The surface that the binder covered ran across a set of β-strands, their adjoining loops and a neighboring helical region. The strands mixed aliphatic and aromatic side chains with acidic ones, while the helices presented leucines, phenylalanines and alanines among polar and charged groups. This surface belonged to a HicB family antitoxin from a type II toxin-antitoxin system of Hymenobacter, and the binder was an antibody Fv.

Target sequence, possibly a single domain: METLTTDKYGAITGIQVITQLLCDDSGQYVAYCPALELSSYGDTEAEAHYAFEETLAFFKQDVTQRGTLNQLLLALGWQQHSALTTITYNWS

Starting heavy and light chains: VH: QVQLVQSGAEVKKPGSSVKVSCKASGGSFSRYSISWVRQAPGQGLEWMGRIIPIFGITNYAQKFQGRVTITADKSTSTAYMELSSLRSEDTAVYYCARDKSFSPYHRRSGYMDVWGQGTAVTVSS VL: DIQMTQSPSSLSASVGDRVTITCRASQSVLDFLSWYQQKPGKAPKLLIYAASSLQSGVPSRFSGSGSGTDFTLTITSLQPEDFATYYCQQYISRIHTFGQGTKVEIK

Predicted structure:
């Protein structure tokens, strides 16, 4: 189960997602997160993982600046749950 | 650079199944998504589903859930689409297409930039 | 699944005309929208991705605009080779969908 949380102002306070990591037929490693449809590449597993963390950081910055997080998560099939001080999204 | 070559035309009876192949050449097969799209005579394009071969992940349009099975063989760079319980309404041209669902966020894709030539399937009694 | 509705279903135009085709999504697809051209007996060809980005090798008379739910494909000076059927497609979700198509015919 994957989760994303924001405060009441929409700032992301936590992300717990699952990545899959495999070597492709060209010998490069691919990291993929189906819940966010984000991917990255590296020459080693560690490089692919590091590249994914950078990709996730750009994702957070971009959706925050553009105000697009809610629309994107709902389109990707995330379910929203709101409380007084937090918003939680779940993906299954 | 990437080419998708599909299997030949088929004539099928109602109630049977058809399995269409799509062989990729000129690129890394396992890194891309392969989508299947059909088009009945005189009708529009209808997305059926996709596979991400490196992970074996499939997604199907609701209309085809339960009747369509999409698979891939990474060793031969070939994707397959099998449609079961055929009816006359399934008469169509079936296309495979490369769907670039894999990209870093800033280069996110999910559009189909390479298409196969199409496979005509006729369902008649 | 996200529904995509195109208008018009068909139109007639002359060489040199400006042609506008619209596509409406049942919910926001942000800018994850593509446009395809299809000629009879041929596979579709990608024209526009990300709502407004021109695919390599596509003439600059084609342009795309819009975001969210409302999108437009424009051909600024219609050429004889542009008589075809045009489709929009959303790719924001893992279940993709096409519009029903718009046929552009010679007047």
């Amino acid at each position: 189960m994957e989760t994303l949380t924001t405060d009441k102002y929409g700032a992301i306070t936590g992300i717990q997602v699952i990545t899959q990591l495999l070597c492709d037929d060209s010998g490069q490693y691919v990291a993929y997160c189906p819940a966010l449809e984000l991917s990255s590449y590296g020459d080693t597993e560690a490089e692919a993982h590091y590249a994914f963390e950078e990709t996730l950081a750009f994702f957070k910055q971009d959706v925050t600046q553009r105000g697009t997080l809610n629309q994107l998560l709902l389109a990707l099939g995330w379910q929203q749950h709101s409380a007084l001080t937090t918003i939680t999204y779940n993906w299954s | 650079q990437v080419q998708l070559v599909q299997s030949g035309a088929e004539v099928k009876k109602p109630g049977s199944s058809v399995k269409v192949s799509c062989k990729a050449s000129g690129g890394s097969f396992s890194r891309y998504s392969i989508s299947w799209v059909r088009q009945a005579p005189g009708q529009g394009l209808e997305w059926m589903g996709r596979i991400i071969p490196i992970f074996g992940i499939t997604n199907y349009a609701q209309k085809f859930q339960g009747r369509v099975t999409i698979t891939a063989d990474k060793s031969t760079s070939t994707a397959y689409m099998e449609l079961s319980s055929l009816r006359s309404e399934d008469t169509a041209v079936y296309y495979c297409a490369r769907d670039k669902s894999f990209s870093p966020y800033h280069r996110r894709s999910g559009y189909m930039d390479v298409w196969g030539q199409g496979t005509a399937v006729t369902v008649s009694s | 699944d996200i529904q995509m509705t195109q208008s018009p279903s068909s139109l007639s135009a002359s060489v040199g005309d400006r042609v506008t085709i619209t596509c409406r999504a049942s919910q926001s697809v942000l800018d994850f929208l593509s446009w395809y051209q299809q000629k009879p007996g041929k596979a579709p060809k990608l024209l526009i991705y990300a709502a407004s980005s021109l695919q390599s090798g596509v003439p600059s008379r084609f342009s795309g605009s819009g975001s969210g739910t409302d999108f437009t494909l424009t051909i600024t000076s219609l050429q004889p080779e542009d008589f075809a059927t045009y489709y929009c497609q959303q790719y924001i979700s893992r279940i993709h969908t096409f519009g029903q198509g718009t046929k552009v015919e010679i007047k």

Residues were numbered sequentially along each chain, without an antibody numbering scheme. All structures and binding effects were computed estimates, which only experiments could confirm. Each round was built on and compared with the current lead, initially the starting design.

Round 1 made heavy R31->L in CDR-H1. The arginine had formed a salt bridge with target D24, hydrogen-bonded to target S26 and Q28, and rested against target Y41. The mutation was predicted to destabilize the complex greatly and was discarded. No reliable bound structure emerged, but leucine could supply neither charge nor side-chain hydrogen bonds, which probably mattered at this polar patch.

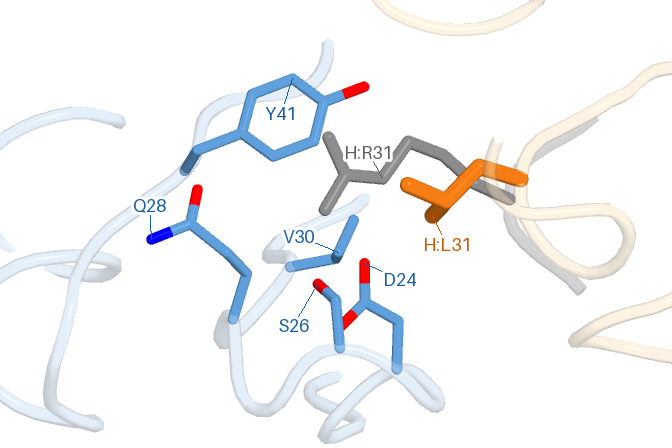
Heavy R31->L is shown near target D24, S26, Q28 and Y41, with the old side chain gray, the new one orange and target residues blue. Dashes in these pictures mark polar contacts in a single prediction; some don't hold up in repeat predictions, and the text doesn't count them.

Round 2 introduced heavy P104->H in CDR-H3, where proline had only grazed target S39 and T55. This was predicted to strengthen binding, and the variant became the current lead. Histidine brushed the same residues and target Y41, while heavy R31 lost its packing there and light R94 lost a hydrogen bond. These contacts did not explain the gain.

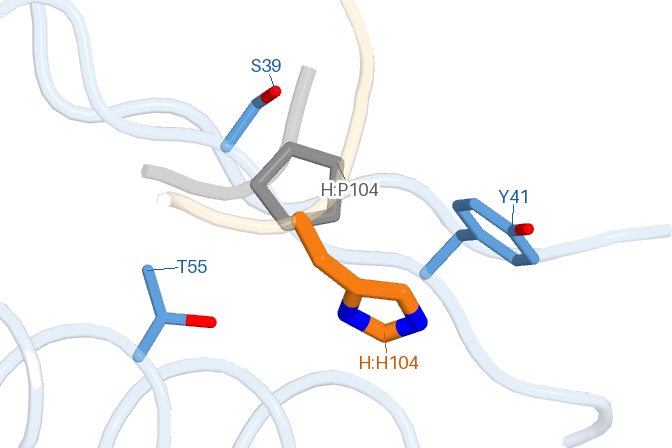
Heavy P104->H is shown beside target S39, Y41 and T55.

Round 3 tested light I92->Y in CDR-L3, where isoleucine had lain against the helical target residues L72 and A75. The change was computed to be highly unfavorable and was dropped. The complex could not be modelled with confidence, so a poor fit of the larger ring against the helix remained only a plausible explanation.

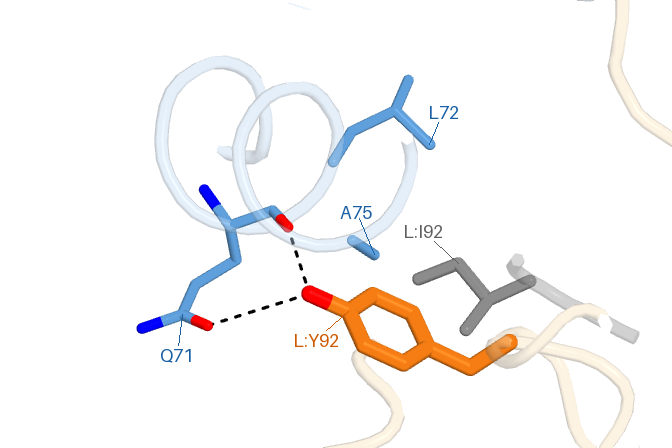
Light I92->Y appears with target Q71, L72 and A75.

Round 4 combined heavy I57->V + heavy F102->L. The CDR-H2 isoleucine had contacted target Y32, and the CDR-H3 phenylalanine target V30, Y32 and S39. Predicted binding was essentially unchanged, so the current lead stayed. Valine scarcely reached the target, whereas leucine kept contact with target S39 and made a backbone hydrogen bond to target Y41, perhaps offsetting the lost packing.

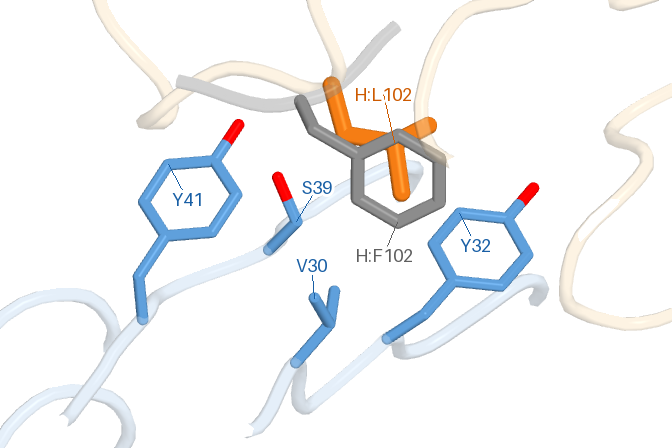
Heavy F102->L is drawn with target V30, Y32, S39 and Y41.

Round 5 paired heavy I54->L + light F32->Y. The CDR-H2 isoleucine had sat against target L22, D24 and V30, and the CDR-L1 phenylalanine had just skimmed target L72. Predicted to bind much more tightly, this variant became the current lead. Leucine kept the same partners, tyrosine settled onto target L72, and heavy R31 and H104 packed against target Y41. Heavy H106 also replaced heavy Y105 against target F58. A better fit across the interface seemed likely, although neither mutation could be credited alone.

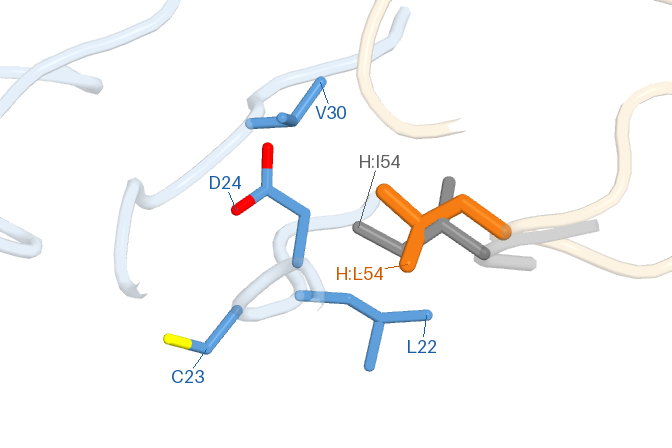
Heavy I54->L is shown among target L22, C23, D24 and V30.

Round 6 altered CDR-L1 with light S28->H + light D31->W. Serine had hydrogen-bonded to target Q71, and aspartate had formed a salt bridge with target R66. The pair was expected to reduce affinity and was not kept. Histidine leaned on target Q71 and tryptophan on target R66 and T68, while light L30 lost its packing with target L72. Bulk apparently made a poor substitute for the polar bonds.

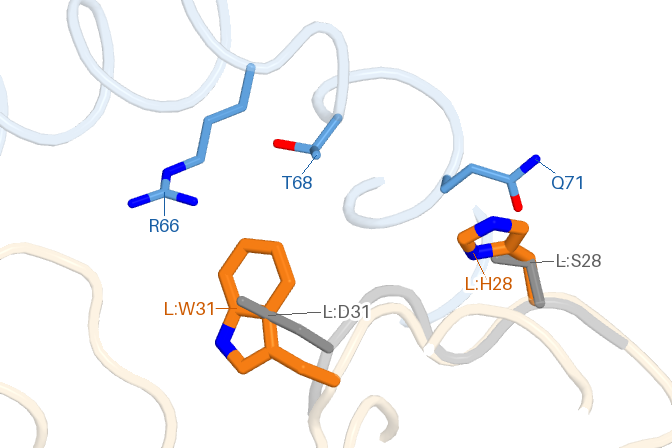
Light S28->H + light D31->W appears beside target R66, T68 and Q71.

Round 7 made heavy F55->L + heavy R108->G. The CDR-H2 phenylalanine had covered target Q20, L22, V30 and Y32, while the CDR-H3 arginine had paired with target E37 and touched target L76. Together they were predicted to weaken binding severely, and the current lead stood. Leucine retained only target L22 and Y32, and glycine made no lasting contact. Losing the salt bridge and loosening the loop were plausible causes, though neither mutation was tested separately.

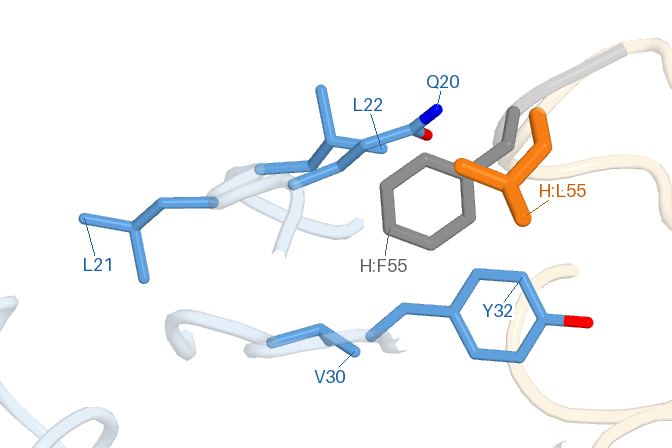
Heavy F55->L is drawn near target Q20, L22, V30 and Y32.

Round 8 tried light L30->I in CDR-L1, where leucine had nestled against target T68, Q71 and L72. The exchange was computed to be roughly neutral and was not adopted. Isoleucine reached the same residues, suggesting that this site accepted either branching pattern, although light R94 lost a salt bridge to target E37.

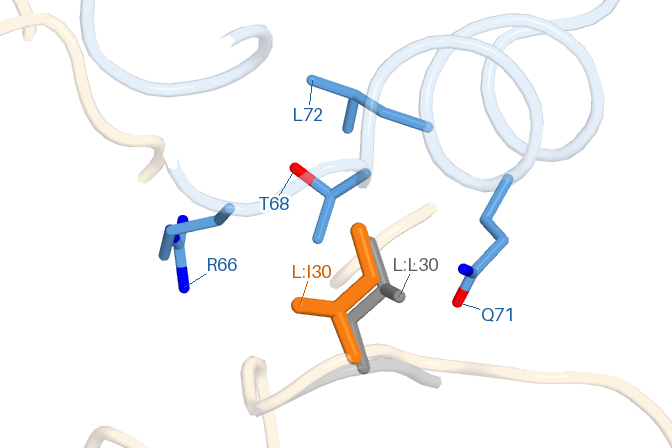
Light L30->I is shown with target R66, T68, Q71 and L72.

Round 9 brought in heavy L54->K + heavy R107->D. Leucine had contacted target L22, D24 and V30, and the CDR-H3 arginine had formed a salt bridge with target D62 while lying near the like-charged target R66. The variant was predicted to bind far more weakly and was set aside. Lysine hydrogen-bonded to the backbone of target C23 but left target V30, and aspartate had no stable partner. A charge on the partly hydrophobic strand patch and repulsion from target D62 may both have contributed.

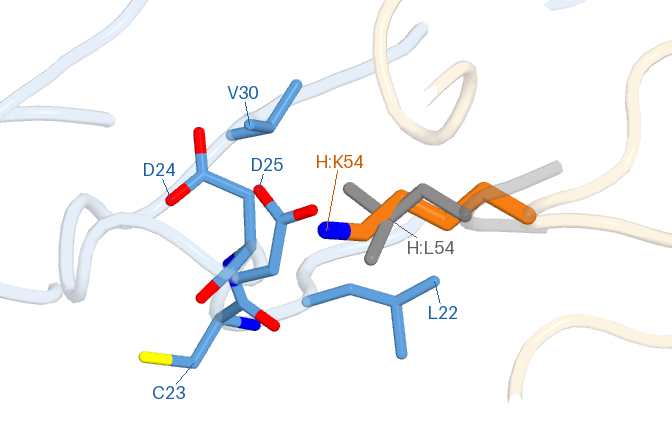
Heavy L54->K appears among target L22, C23, D24, D25 and V30.

Round 10 tested heavy F55->H + heavy S103->M. Phenylalanine had spanned target Q20, L22, V30 and Y32, and the CDR-H3 serine had made a backbone hydrogen bond to target S39. The combination was predicted to destabilize the complex and was rejected. Histidine lost target V30, and methionine lay against target Y41. The bond to target S39 passed to heavy F102, and heavy R108 lost its salt bridge, hinting at a costly shift of CDR-H3.

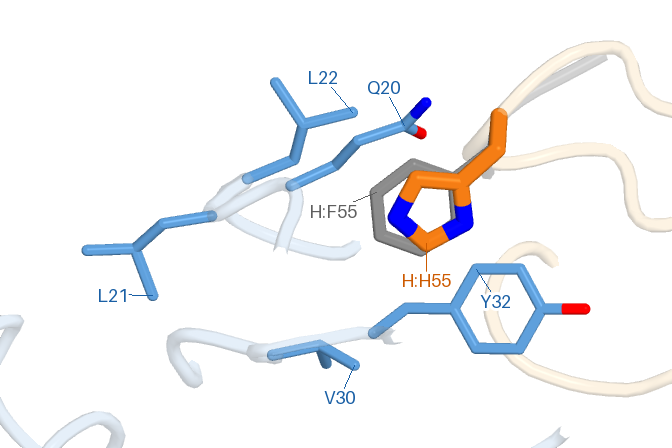
Heavy F55->H is shown beside target Q20, L22, V30 and Y32.

Round 11 joined light D31->N + light I92->L. Aspartate had paired with target R66, and isoleucine had rested on target A75. A large reduction in affinity was expected, so neither was kept. Asparagine hardly reached target R66, leucine still met target A75, and several CDR-H3 contacts disappeared. The missing charge offered a likely reason, consistent with round 6, but leucine's different shape could also have mattered.

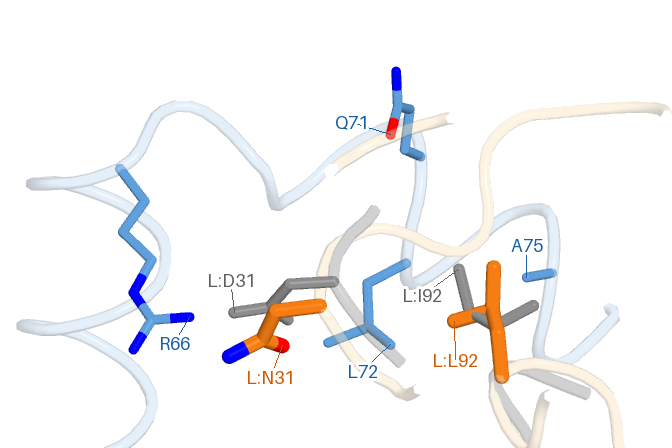
Light D31->N + light I92->L is drawn with target R66, Q71, L72 and A75.

Round 12 made light Y32->G, replacing the ring that had lain against target L72. This was computed to be strongly unfavorable, and tyrosine stayed. Glycine had no persistent contact, while heavy H104 lost its packing with target Y41 and heavy H106 with target F58 and F59. The ring therefore seemed to brace CDR-H3 as well as touch the target.

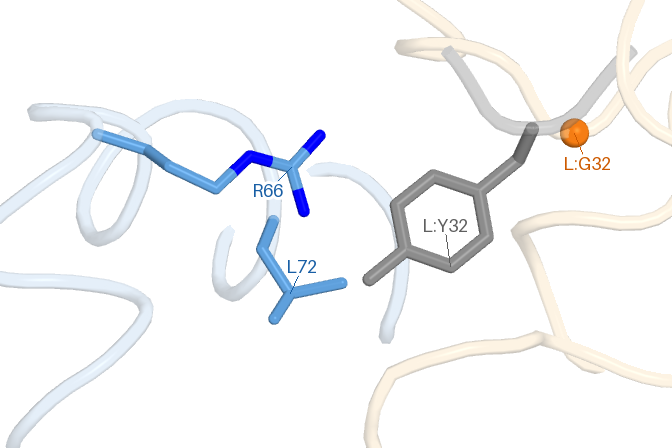
Light Y32->G appears near target R66 and L72.

Round 13 combined heavy F55->A + light S93->T. Phenylalanine had covered target Q20, L22, V30 and Y32, whereas the CDR-L3 serine had only brushed target A75. The pair was expected to enhance affinity and was carried into the current lead. Alanine touched just target Y32, but threonine packed against target A75, and light R94 gained a hydrogen bond to the backbone of target A35. Better seating of CDR-L3 may have outweighed the lost packing. Whichever mutation helped, the phenylalanine was dispensable in this setting.

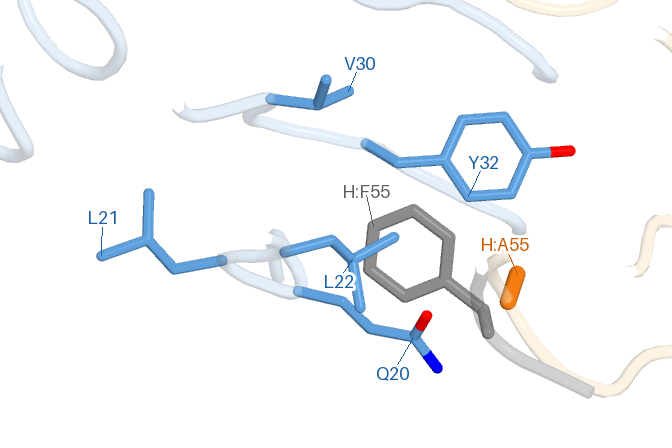
Heavy F55->A is shown with target Q20, L22, V30 and Y32.

Round 14 introduced light T93->G + light R94->K in CDR-L3. Threonine had contacted target A75. Arginine had hydrogen-bonded to the target backbone at P34, A35 and L76, paired with target E37 and leaned on target W91. The mutations were predicted to weaken binding sharply and were discarded. Glycine only skimmed the helix, and lysine merely rested against target E37. Positive charge alone apparently could not replace the branched guanidinium group, though the loss of threonine may have added to the cost.

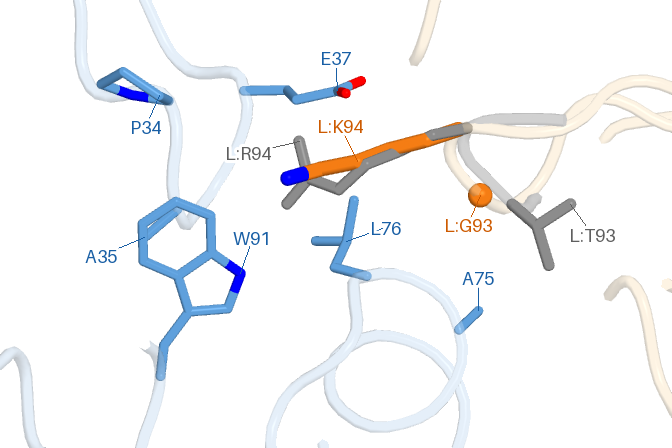
Light T93->G + light R94->K appears among target P34, A35, E37, A75, L76 and W91.

Round 15 paired heavy R107->E + light I92->V. Arginine had bridged to target D62 and lain along target R66, and isoleucine had touched target A75. The variant was predicted to bind more weakly, leaving the current lead in place. Valine kept its partner, but glutamate found none, and heavy S103 and H104 lost hydrogen bonds to target S39 and S40. As in round 9, an acid near target D62 was a plausible cause.

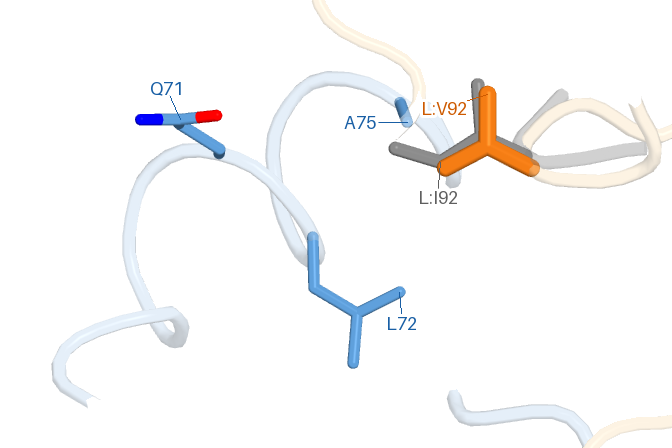
Light I92->V is drawn beside target Q71, L72 and A75.

Round 16 tried heavy F29->K in CDR-H1, where phenylalanine had made only glancing contact with target D25. Affinity was expected to stay about the same, and the mutation was not retained. Lysine remained similarly peripheral and formed no salt bridge, which probably explained why its charge added little.

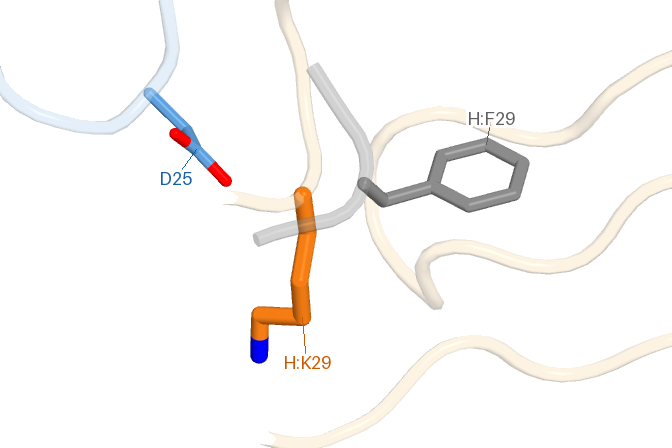
Heavy F29->K is shown near target D25.

Round 17 tested light S28->D + light I92->Y. Serine had hydrogen-bonded to target Q71, and isoleucine had sat on target A75. The pair was predicted to destabilize the complex greatly and was dropped. Both contacts survived, and tyrosine added a hydrogen bond to the backbone of target Q71, but light L30 and R94 lost packing against target L72 and W91, respectively. Together with round 3, this suggested that the bulky ring disturbed its neighbors.

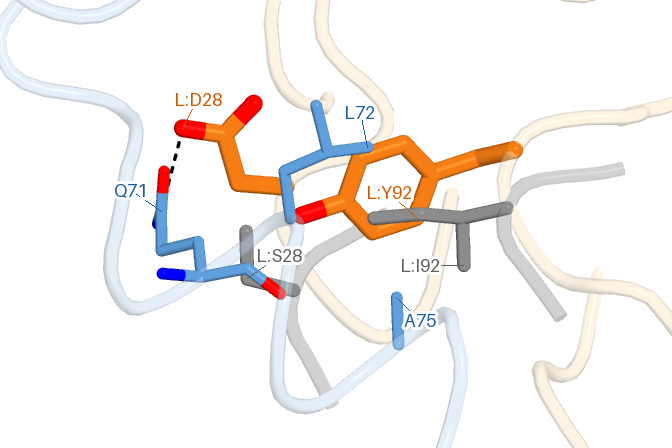
Light S28->D + light I92->Y appears with target Q71, L72 and A75.

The best design overall came from round 13 and was predicted to bind much more tightly than the start. It carried heavy I54->L + heavy F55->A + heavy P104->H + light F32->Y + light S93->T.

Final heavy and light chains: VH: QVQLVQSGAEVKKPGSSVKVSCKASGGSFSRYSISWVRQAPGQGLEWMGRIIPLAGITNYAQKFQGRVTITADKSTSTAYMELSSLRSEDTAVYYCARDKSFSHYHRRSGYMDVWGQGTAVTVSS VL: DIQMTQSPSSLSASVGDRVTITCRASQSVLDYLSWYQQKPGKAPKLLIYAASSLQSGVPSRFSGSGSGTDFTLTITSLQPEDFATYYCQQYITRIHTFGQGTKVEIK

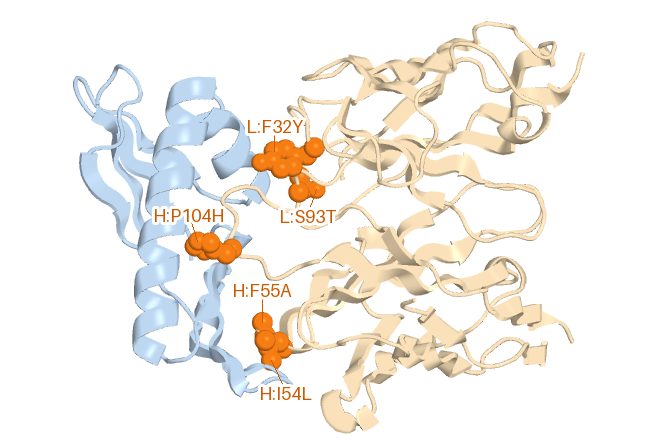
The whole final complex is shown with the target pale blue, the binder pale orange and side chains that differ from the start as orange spheres.

Against this target, the predictions favored complementary charges: arginines at heavy 31 for target D24, heavy 107 for target D62, and heavy 50, heavy 108 and light 94 for target E37, with aspartate at light 31 for target R66. Of these, only heavy 31 was tested alone, and heavy 50 was never varied.

Between the charges, they favored closely fitted side chains. On the strand side, these were leucine at heavy 54 against target L22 and V30 and histidine at heavy 104, which ultimately hydrogen-bonded to target S40, E54 and T55, while alanine sufficed at heavy 55. Along the helix bearing target L72 and A75, the preference was for leucine or isoleucine at light 30, tyrosine at light 32, isoleucine at light 92 and threonine at light 93.

The clearest predicted liabilities were leucine at heavy 31, tyrosine at light 92 and glycine at light 32. Paired mutations also argued, less directly, against acids at heavy 107, lysine at heavy 54 or light 94, glycine at heavy 108 or light 93, and removing the charge at light 31.